Scientist: The target is a Roadblock/LAMTOR2 domain-containing protein from Streptosporangiaceae: MDLRREIHEEMLLLRGRTNEITGVLTCTVDGMLVSADLAENVDQTAALTSAVLSMSRRMTDLTRIGELEETLISATRGFTAHYAAGPKLVLTVLAVPGANLGLLRIEGRKTAAKIAAIVERE

The starting nanobody, numbered sequentially along the chain, is: EVQLVESGGGLVQAGGSLRLFCAASGFISSDDTMAWLRQAPGKRREWVALITYSGRIAYADSVKDRFTISRDNAKNTVSLQMNSLKPEDTAIYFCARLSYYGRRLWGQGTQVTVSS

Folding the sequences together gives this model.
């Protein structure tokens, strides 16, 4: 319970530092929801994240470029990004069209690292 | 059911200061994250400041060093001190409660108008 609250806190702090983020969600790499700040389709988003990661890992394995660290899905009305939060968790970030992708990546990776550290503590 | 009521809005000249208050009609737990957001006409609602249950604070870049969020759990209030106000700070300001185990709560908002 405290772990999920701590993870939720880190995601809210991420949202508070930038207005380009429209939703955040942390789940396991297998698609089980851990915590979210997202208006709708929370469980579906977690499940679909697992599918995106699975296909992405197959690509990185085939091309021999190492472990998957992040993804970016760019669409006409926004972005969806996934940042590895240690070996077991992933942070999903939704953002508005025209978001500063460099800043988003920096802040997303920082938050994912903090989430990984929370889980490593137990 | 808890309701949030904002107060302290008004008309102020650029460069001036204003202090907003948010009071709950019921209990605000020290376990809740509290925030201020704002919405200008024709724009989407944006974050201004938040203070987490553990006391950590985040500010939007546009208000950093000018606005200060604080909470007083004994008085069941959250406040926003706004200094060096600019015309672009004109908006309806909303207080929000962000709880891991509950739904978000929003106040009705208070108007802040900064004249040039």
């Amino acid at each position: 319970m405290d772990l999920r609250r701590e993870i939720h806190e880190e995601m809210l702090l991420l949202r508070g530092r930038t207005n380009e983020i429209t939703g955040v969600l942390t789940c396991t790499v297998d698609g089980m929801l851990v915590s979210a700040d997202l208006a709708e389709n929370v469980d579906q988003t977690a499940a679909l994240t697992s599918a995106v990661l699975s296909m992405s890992r197959r690509m990185t394995d085939l091309t021999r470029i190492g472990e998957l660290e992040e993804t970016l899905i760019s669409a006409t009305r926004g972005f969806t990004a996934h940042y590895a939060a240690g070996p077991k968790l992933v942070l999903t970030v939704l953002a508005v069209p025209g978001a500063n992708l460099g800043l988003l990546r920096i802040e997303g990776r920082k938050t994912a690292a903090k989430i990984a550290a929370i889980v490593e503590r137990e | 059911e808890v309701q949030l009521v904002e107060s302290g809005g008004g008309l102020v000249q650029a460069g001036g200061s204003l202090r907003l208050f948010c009071a709950a009609s019921g209990f605000i737990s020290s376990d809740d994250t509290m925030a201020w957001l704002r919405q200008a006409p024709g724009k989407r609602r944006e974050w201004v400041a938040l203070i987490t249950y553990s006391g950590r604070i985040a500010y939007a870049d546009s208000v950093k060093d000018r606005f200060t969020i604080s909470r007083d759990n004994a008085k069941n209030t959250v406040s926003l001190q706004m200094n060096s106000l600019k015309p672009e700070d004109t908006a309806i300001y909303f207080c929000a409660r962000l709880s891991y185990y509950g739904r978000r709560l929003w106040g009705q908002g208070t108007q802040v108008t900064v004249s040039s």

Colleague: All structures and binding outcomes here are computed, not measured.

Scientist: Say we engineer D31S+T52K+Y53H+R56M into the binder. Gain, loss, or no real change?

Colleague: A large predicted loss, with no reliable pose. In the parent sequence, CDR1's D31 pairs with target R5. In CDR2, T52 hydrogen-bonds to target E9, Y53 rests against R5 and E9, and R56 forms salt bridges with E9 and E10. Disturbing so much polar pairing together is probably costly.

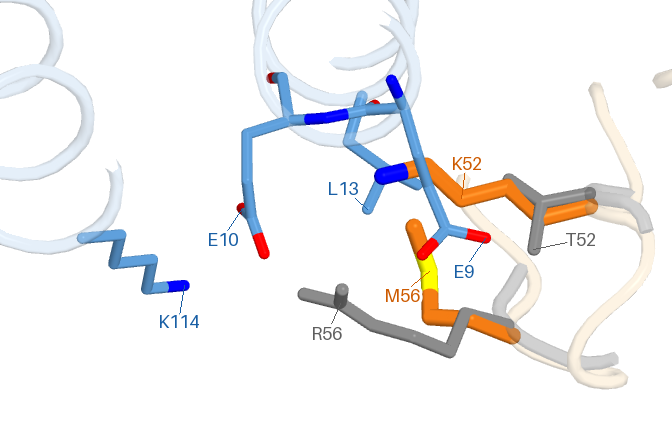
R56M and T52K overlaid on the parent pose near target E9, E10, L13 and K114, with old side chains gray, new ones orange and target residues blue. The close-ups each come from a single predicted structure, whose polar contacts are dashed; the text goes by what most predictions agree on, which may be fewer bonds.

Scientist: How does Y100L compare with the parent sequence?

Colleague: Its predicted affinity matches closely, so the parent stays. In CDR3, tyrosine lies against target R4 and H8, and leucine against R5 and H8. The ring seems dispensable here.

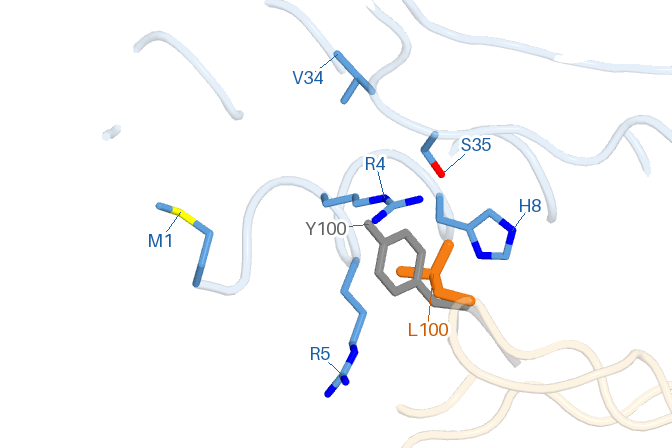
Y100L beside target R4, R5 and H8.

Scientist: If I introduce T52I+Y53D+R56Y, does binding go down?

Colleague: Yes, predicted binding drops sharply, and the pose is uncertain. Isoleucine lacks T52's hydroxyl, tyrosine lacks R56's charge, and aspartate brings negative charge toward target E9. Any of these could contribute.

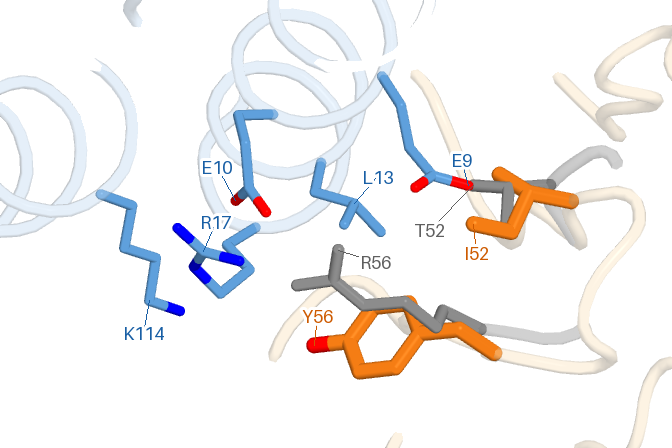
R56Y and T52I overlaid on the parent pose near target E9, E10 and L13.

Scientist: Suppose we make L98P+S99Y+Y101D in CDR3. Gain, loss, or neither?

Colleague: A predicted gain, and this becomes the parent sequence. P98 keeps leucine's contact with target L12, Y99 gains a backbone hydrogen bond to H8, and D101 only grazes the target. Binder Y100 and G102 now bond backbone to backbone with target A36, on a strand, and Y100 also bonds to S35. Proline may help shape the loop for this, though its effect isn't isolated.

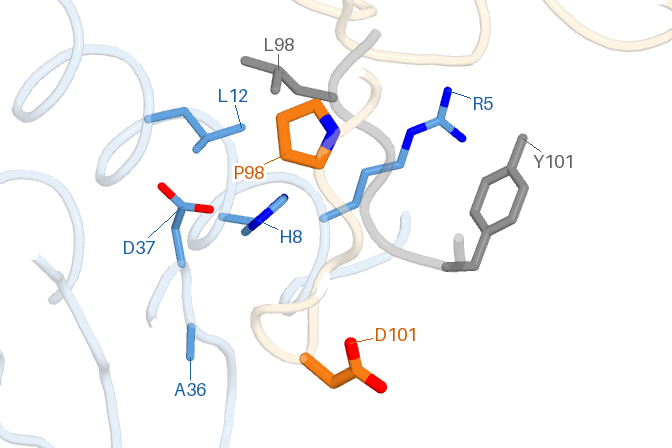
L98P and Y101D near target H8, L12 and A36.

Scientist: How does Y59W+Y99W+Y100P+G102K measure up?

Colleague: It falls far short in predicted affinity. W59, like tyrosine, merely brushes the target, while the CDR3 bonds to target H8, S35 and A36 vanish. Proline has no backbone NH to donate, and lysine is less flexible in its backbone than glycine, so both may hinder strand pairing.

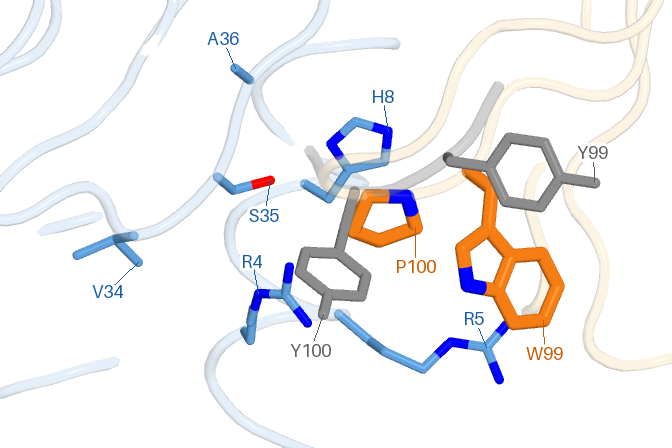
Y100P and Y99W near target H8, S35 and A36.

Scientist: Does I28T+D31R+D101T+R104E lower binding?

Colleague: Yes, predicted binding drops. CDR3's R104 pairs with target D37, whereas glutamate puts like charges together. The backbone bonds to target S35 and A36 also go. Position 28 stays off the interface, T101 has no lasting contact, and R31 keeps its backbone bond to target R5.

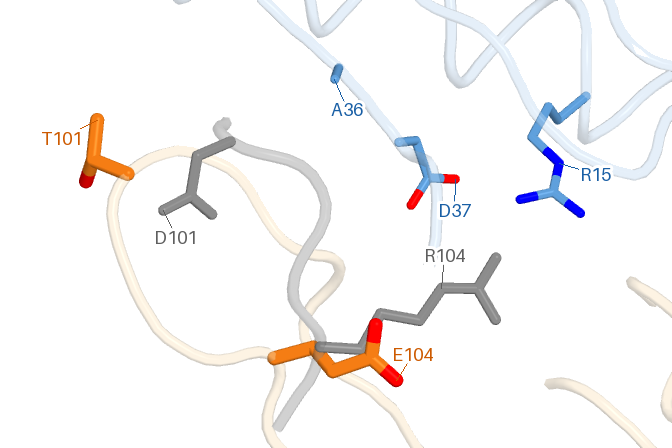
R104E and D101T near target R15, A36 and D37.

Scientist: Take D31E alone. Gain, loss, or no real change?

Colleague: No real change is predicted, and the parent stays. D31's backbone bond to target R5 gives way to a glancing contact, suggesting it contributes little.

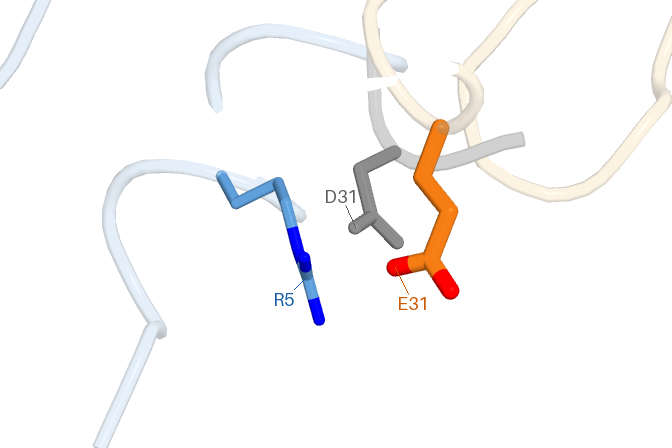
D31E beside target R5.

Scientist: Where does D31Y+R56K+R104K stand against the parent?

Colleague: About level in predicted affinity, so it isn't kept. Y31 only skims target R5. K56 loses the salt bridge to target E9 but keeps E10, and K104 still pairs with D37. Retaining positive charge may be enough.

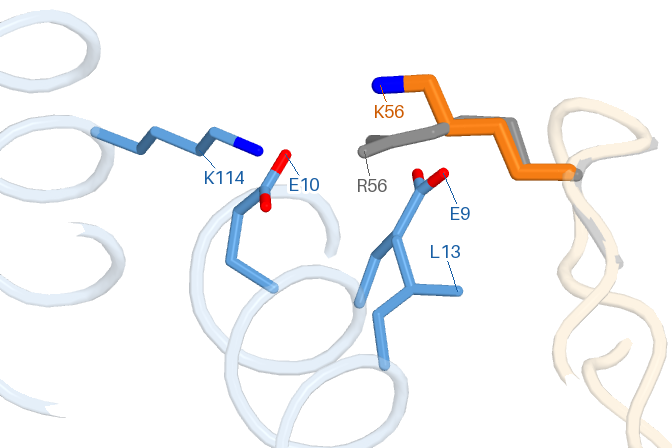
R56K near target E9, E10 and L13.

Scientist: If I introduce D31R+Y99S+D101N, does binding fall?

Colleague: Yes, steeply in the prediction. Yet R31 and S99 keep their backbone bonds to target R5 and H8, and N101 remains peripheral. Binder Y100 slips off target R4, but the contacts don't explain so large a drop.

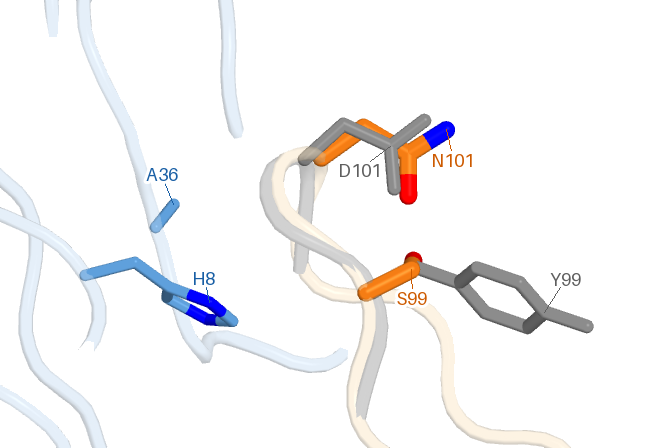
Y99S and D101N near target H8 and A36.

Scientist: Say we put T33N into CDR1. Which way does binding move?

Colleague: A gain is predicted, and N33 joins the parent sequence. Like threonine, it sits against target L12, but binder W47 now also reaches L12, and L50 reaches L13. Asparagine may let these neighbours settle better against the helix's hydrophobic patch.

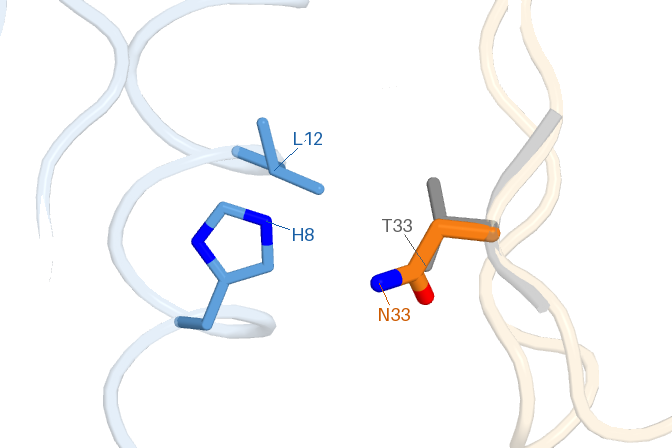
T33N near target H8 and L12.

Scientist: How does L50N+Y53L+Y59G in CDR2 compare?

Colleague: Its predicted affinity is far lower. N50 trades hydrophobic contact with target L12 and L13 for a hydrogen bond to L12's backbone, probably a poor exchange. L53 keeps tyrosine's partners, and G59 remains marginal, though glycine could loosen the binder's fold.

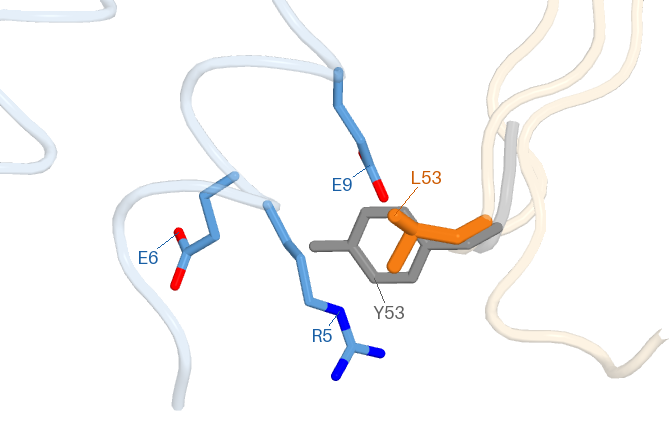
Y53L near target R5, E6 and E9.

Scientist: Would Y53E+S54P+P98I+R104E reduce binding?

Colleague: Yes, a large drop is predicted. E53 leaves target R5 and E9, and P54 loses serine's hydrogen bond to E9. I98 still touches target L12. E104 gains a salt bridge with target R15 but sits near the like-charged D37.

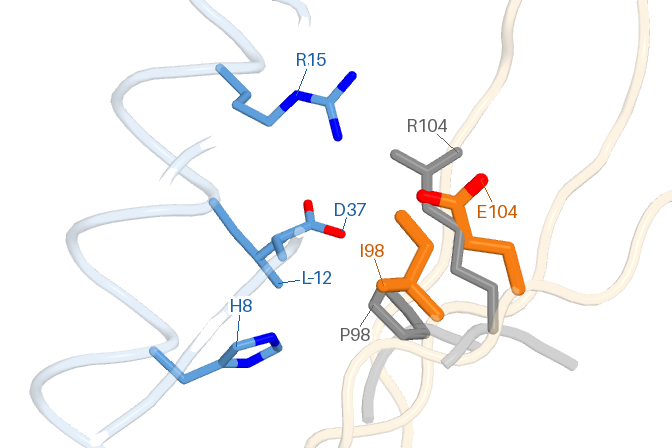
R104E and P98I near target L12, R15 and D37.

Scientist: And N33S+P98F+Y99S: gain, loss, or neither?

Colleague: A predicted loss. F98 maintains contact with target L12, but S33 hardly reaches it, S99 loses the bond to H8, and binder Y100 loses its pairing with A36. Both the hydrophobic fit and the loop shape may suffer.

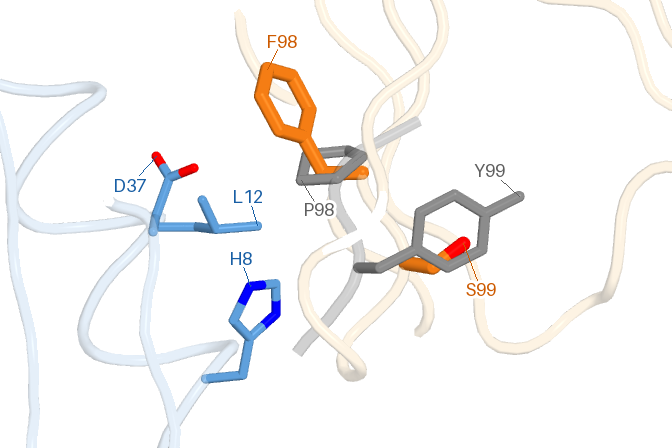
P98F and Y99S near target H8, L12 and D37.

Scientist: How does T52P+Y99S+Y100L fare against the parent?

Colleague: It is predicted to bind much more weakly. S99 and L100 preserve their backbone bonds, though tyrosine's hydrogen bond to target R4 goes. P52 loses the hydrogen bond to target E9 and contact with L13, while binder W47 and A58 leave G16. Since Y100L was tolerated earlier, suspicion falls on the other mutations.

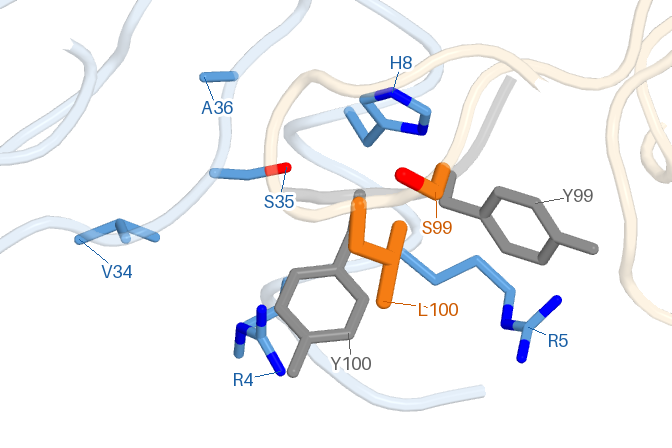
Y100L and Y99S near target R4, H8 and A36.

Scientist: If I introduce S29F+D32A+M34I+R103S, does binding go down?

Colleague: No, predicted binding goes up, and these are carried forward. None of these CDR1 and CDR3 positions touches the target consistently, before or after. Binder Y100 gains contact with target R5, while W47 leaves L12. That doesn't explain the gain, which might come from loop shape.

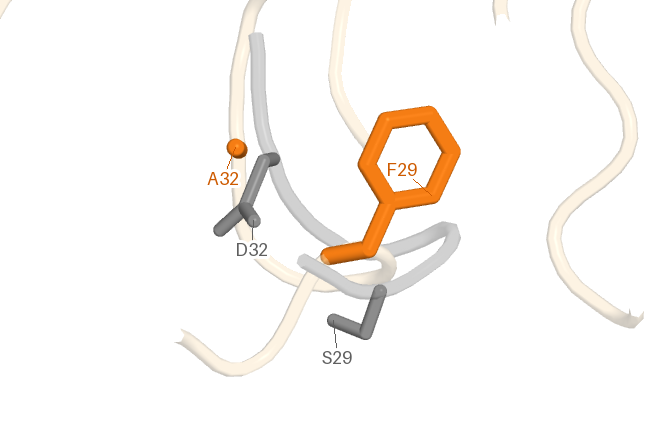
S29F and D32A, with no target residue close enough to draw.

Scientist: Suppose we build R56K+I57G+A58L+Y100R. Gain, loss, or no change?

Colleague: A large predicted loss, without a trustworthy pose. Lysine at 56 was tolerated before. Leucine may crowd target G16 where the small A58 fits, R100 may repel target R4 and R5, and glycine at the peripheral position 57 may loosen CDR2.

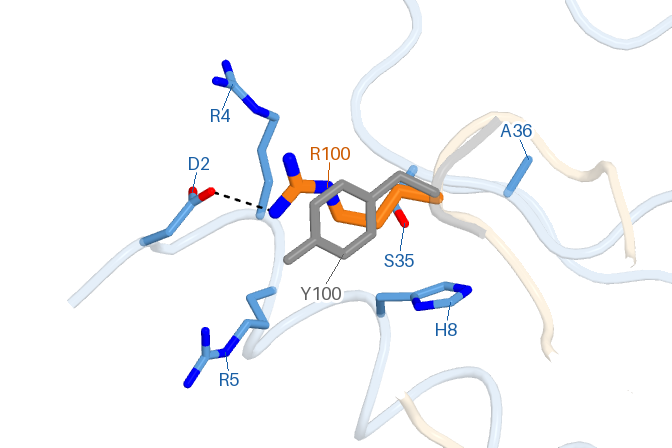
Y100R near target R4, R5 and H8.

Scientist: How does Y53H+R56M+R104N compare?

Colleague: It falls well below the parent in predicted affinity. H53 keeps target R5 but loses E9. M56 still touches target L13 but cannot pair with E10 or E9, and N104 gives up the salt bridge to D37. Unlike the earlier lysines, these replacements remove positive charge, which likely matters.

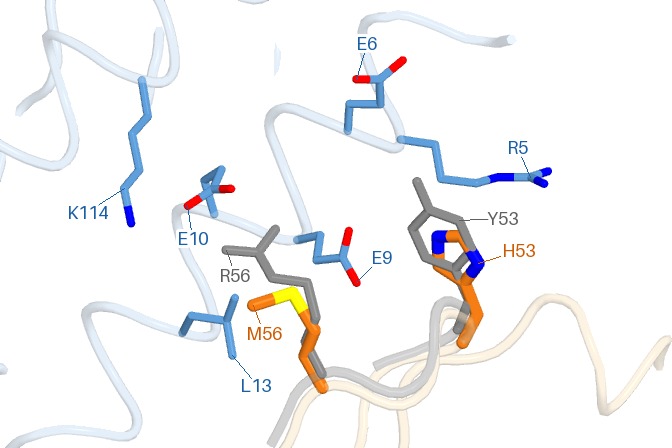
R56M and Y53H near target R5, E9, E10 and L13.

Scientist: Does T52R+Y59W+Y100V+G102L weaken binding?

Colleague: Yes, greatly in the prediction, and no dependable pose emerges. Arginine may be too large for T52's place against target E9 and L13, while V100 and L102 could disturb pairing with A36. Position 59 had little contact to lose.

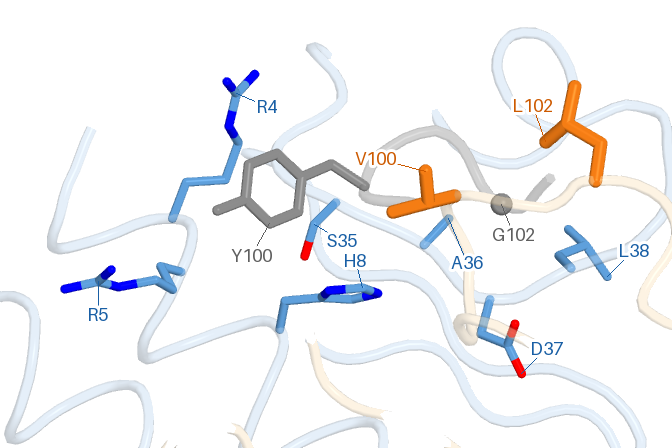
Y100V and G102L overlaid on the parent pose near target R4, H8 and A36.

Scientist: Which design comes out best?

Colleague: The one combining L98P+S99Y+Y101D, T33N and S29F+D32A+M34I+R103S. It is predicted to bind far better than the start, with a confidently modelled interface: EVQLVESGGGLVQAGGSLRLFCAASGFIFSDANIAWLRQAPGKRREWVALITYSGRIAYADSVKDRFTISRDNAKNTVSLQMNSLKPEDTAIYFCARPYYDGSRLWGQGTQVTVSS

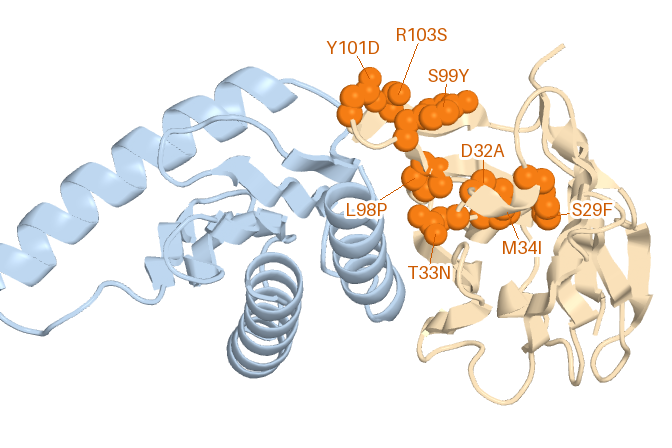
The final complex, with the target pale blue, the binder pale orange and side chains that differ from the start as orange spheres.

Scientist: So what does this target want from a binder?

Colleague: The predictions favor small hydroxyl side chains at binder 52 and 54 for target E9, with Y53 alongside, and arginine or lysine at 56 and 104 for target E10 and D37. Binder N33, L50 and P98 cover the patch around target L12 and L13, A58 fits against G16, and framework R44, E46 and W47 meet N19. In CDR3, they favor Y99, tyrosine or leucine at 100, and G102, with the backbone paired to target A36. Position 31 is fairly tolerant.

Mostly on evidence from combined mutations, they argue against removing those positive charges, placing acids at 53 or 104, making 50 polar, shrinking 99 to serine, putting proline at 52, 54 or 100, and adding bulk at 52, 58 or 102.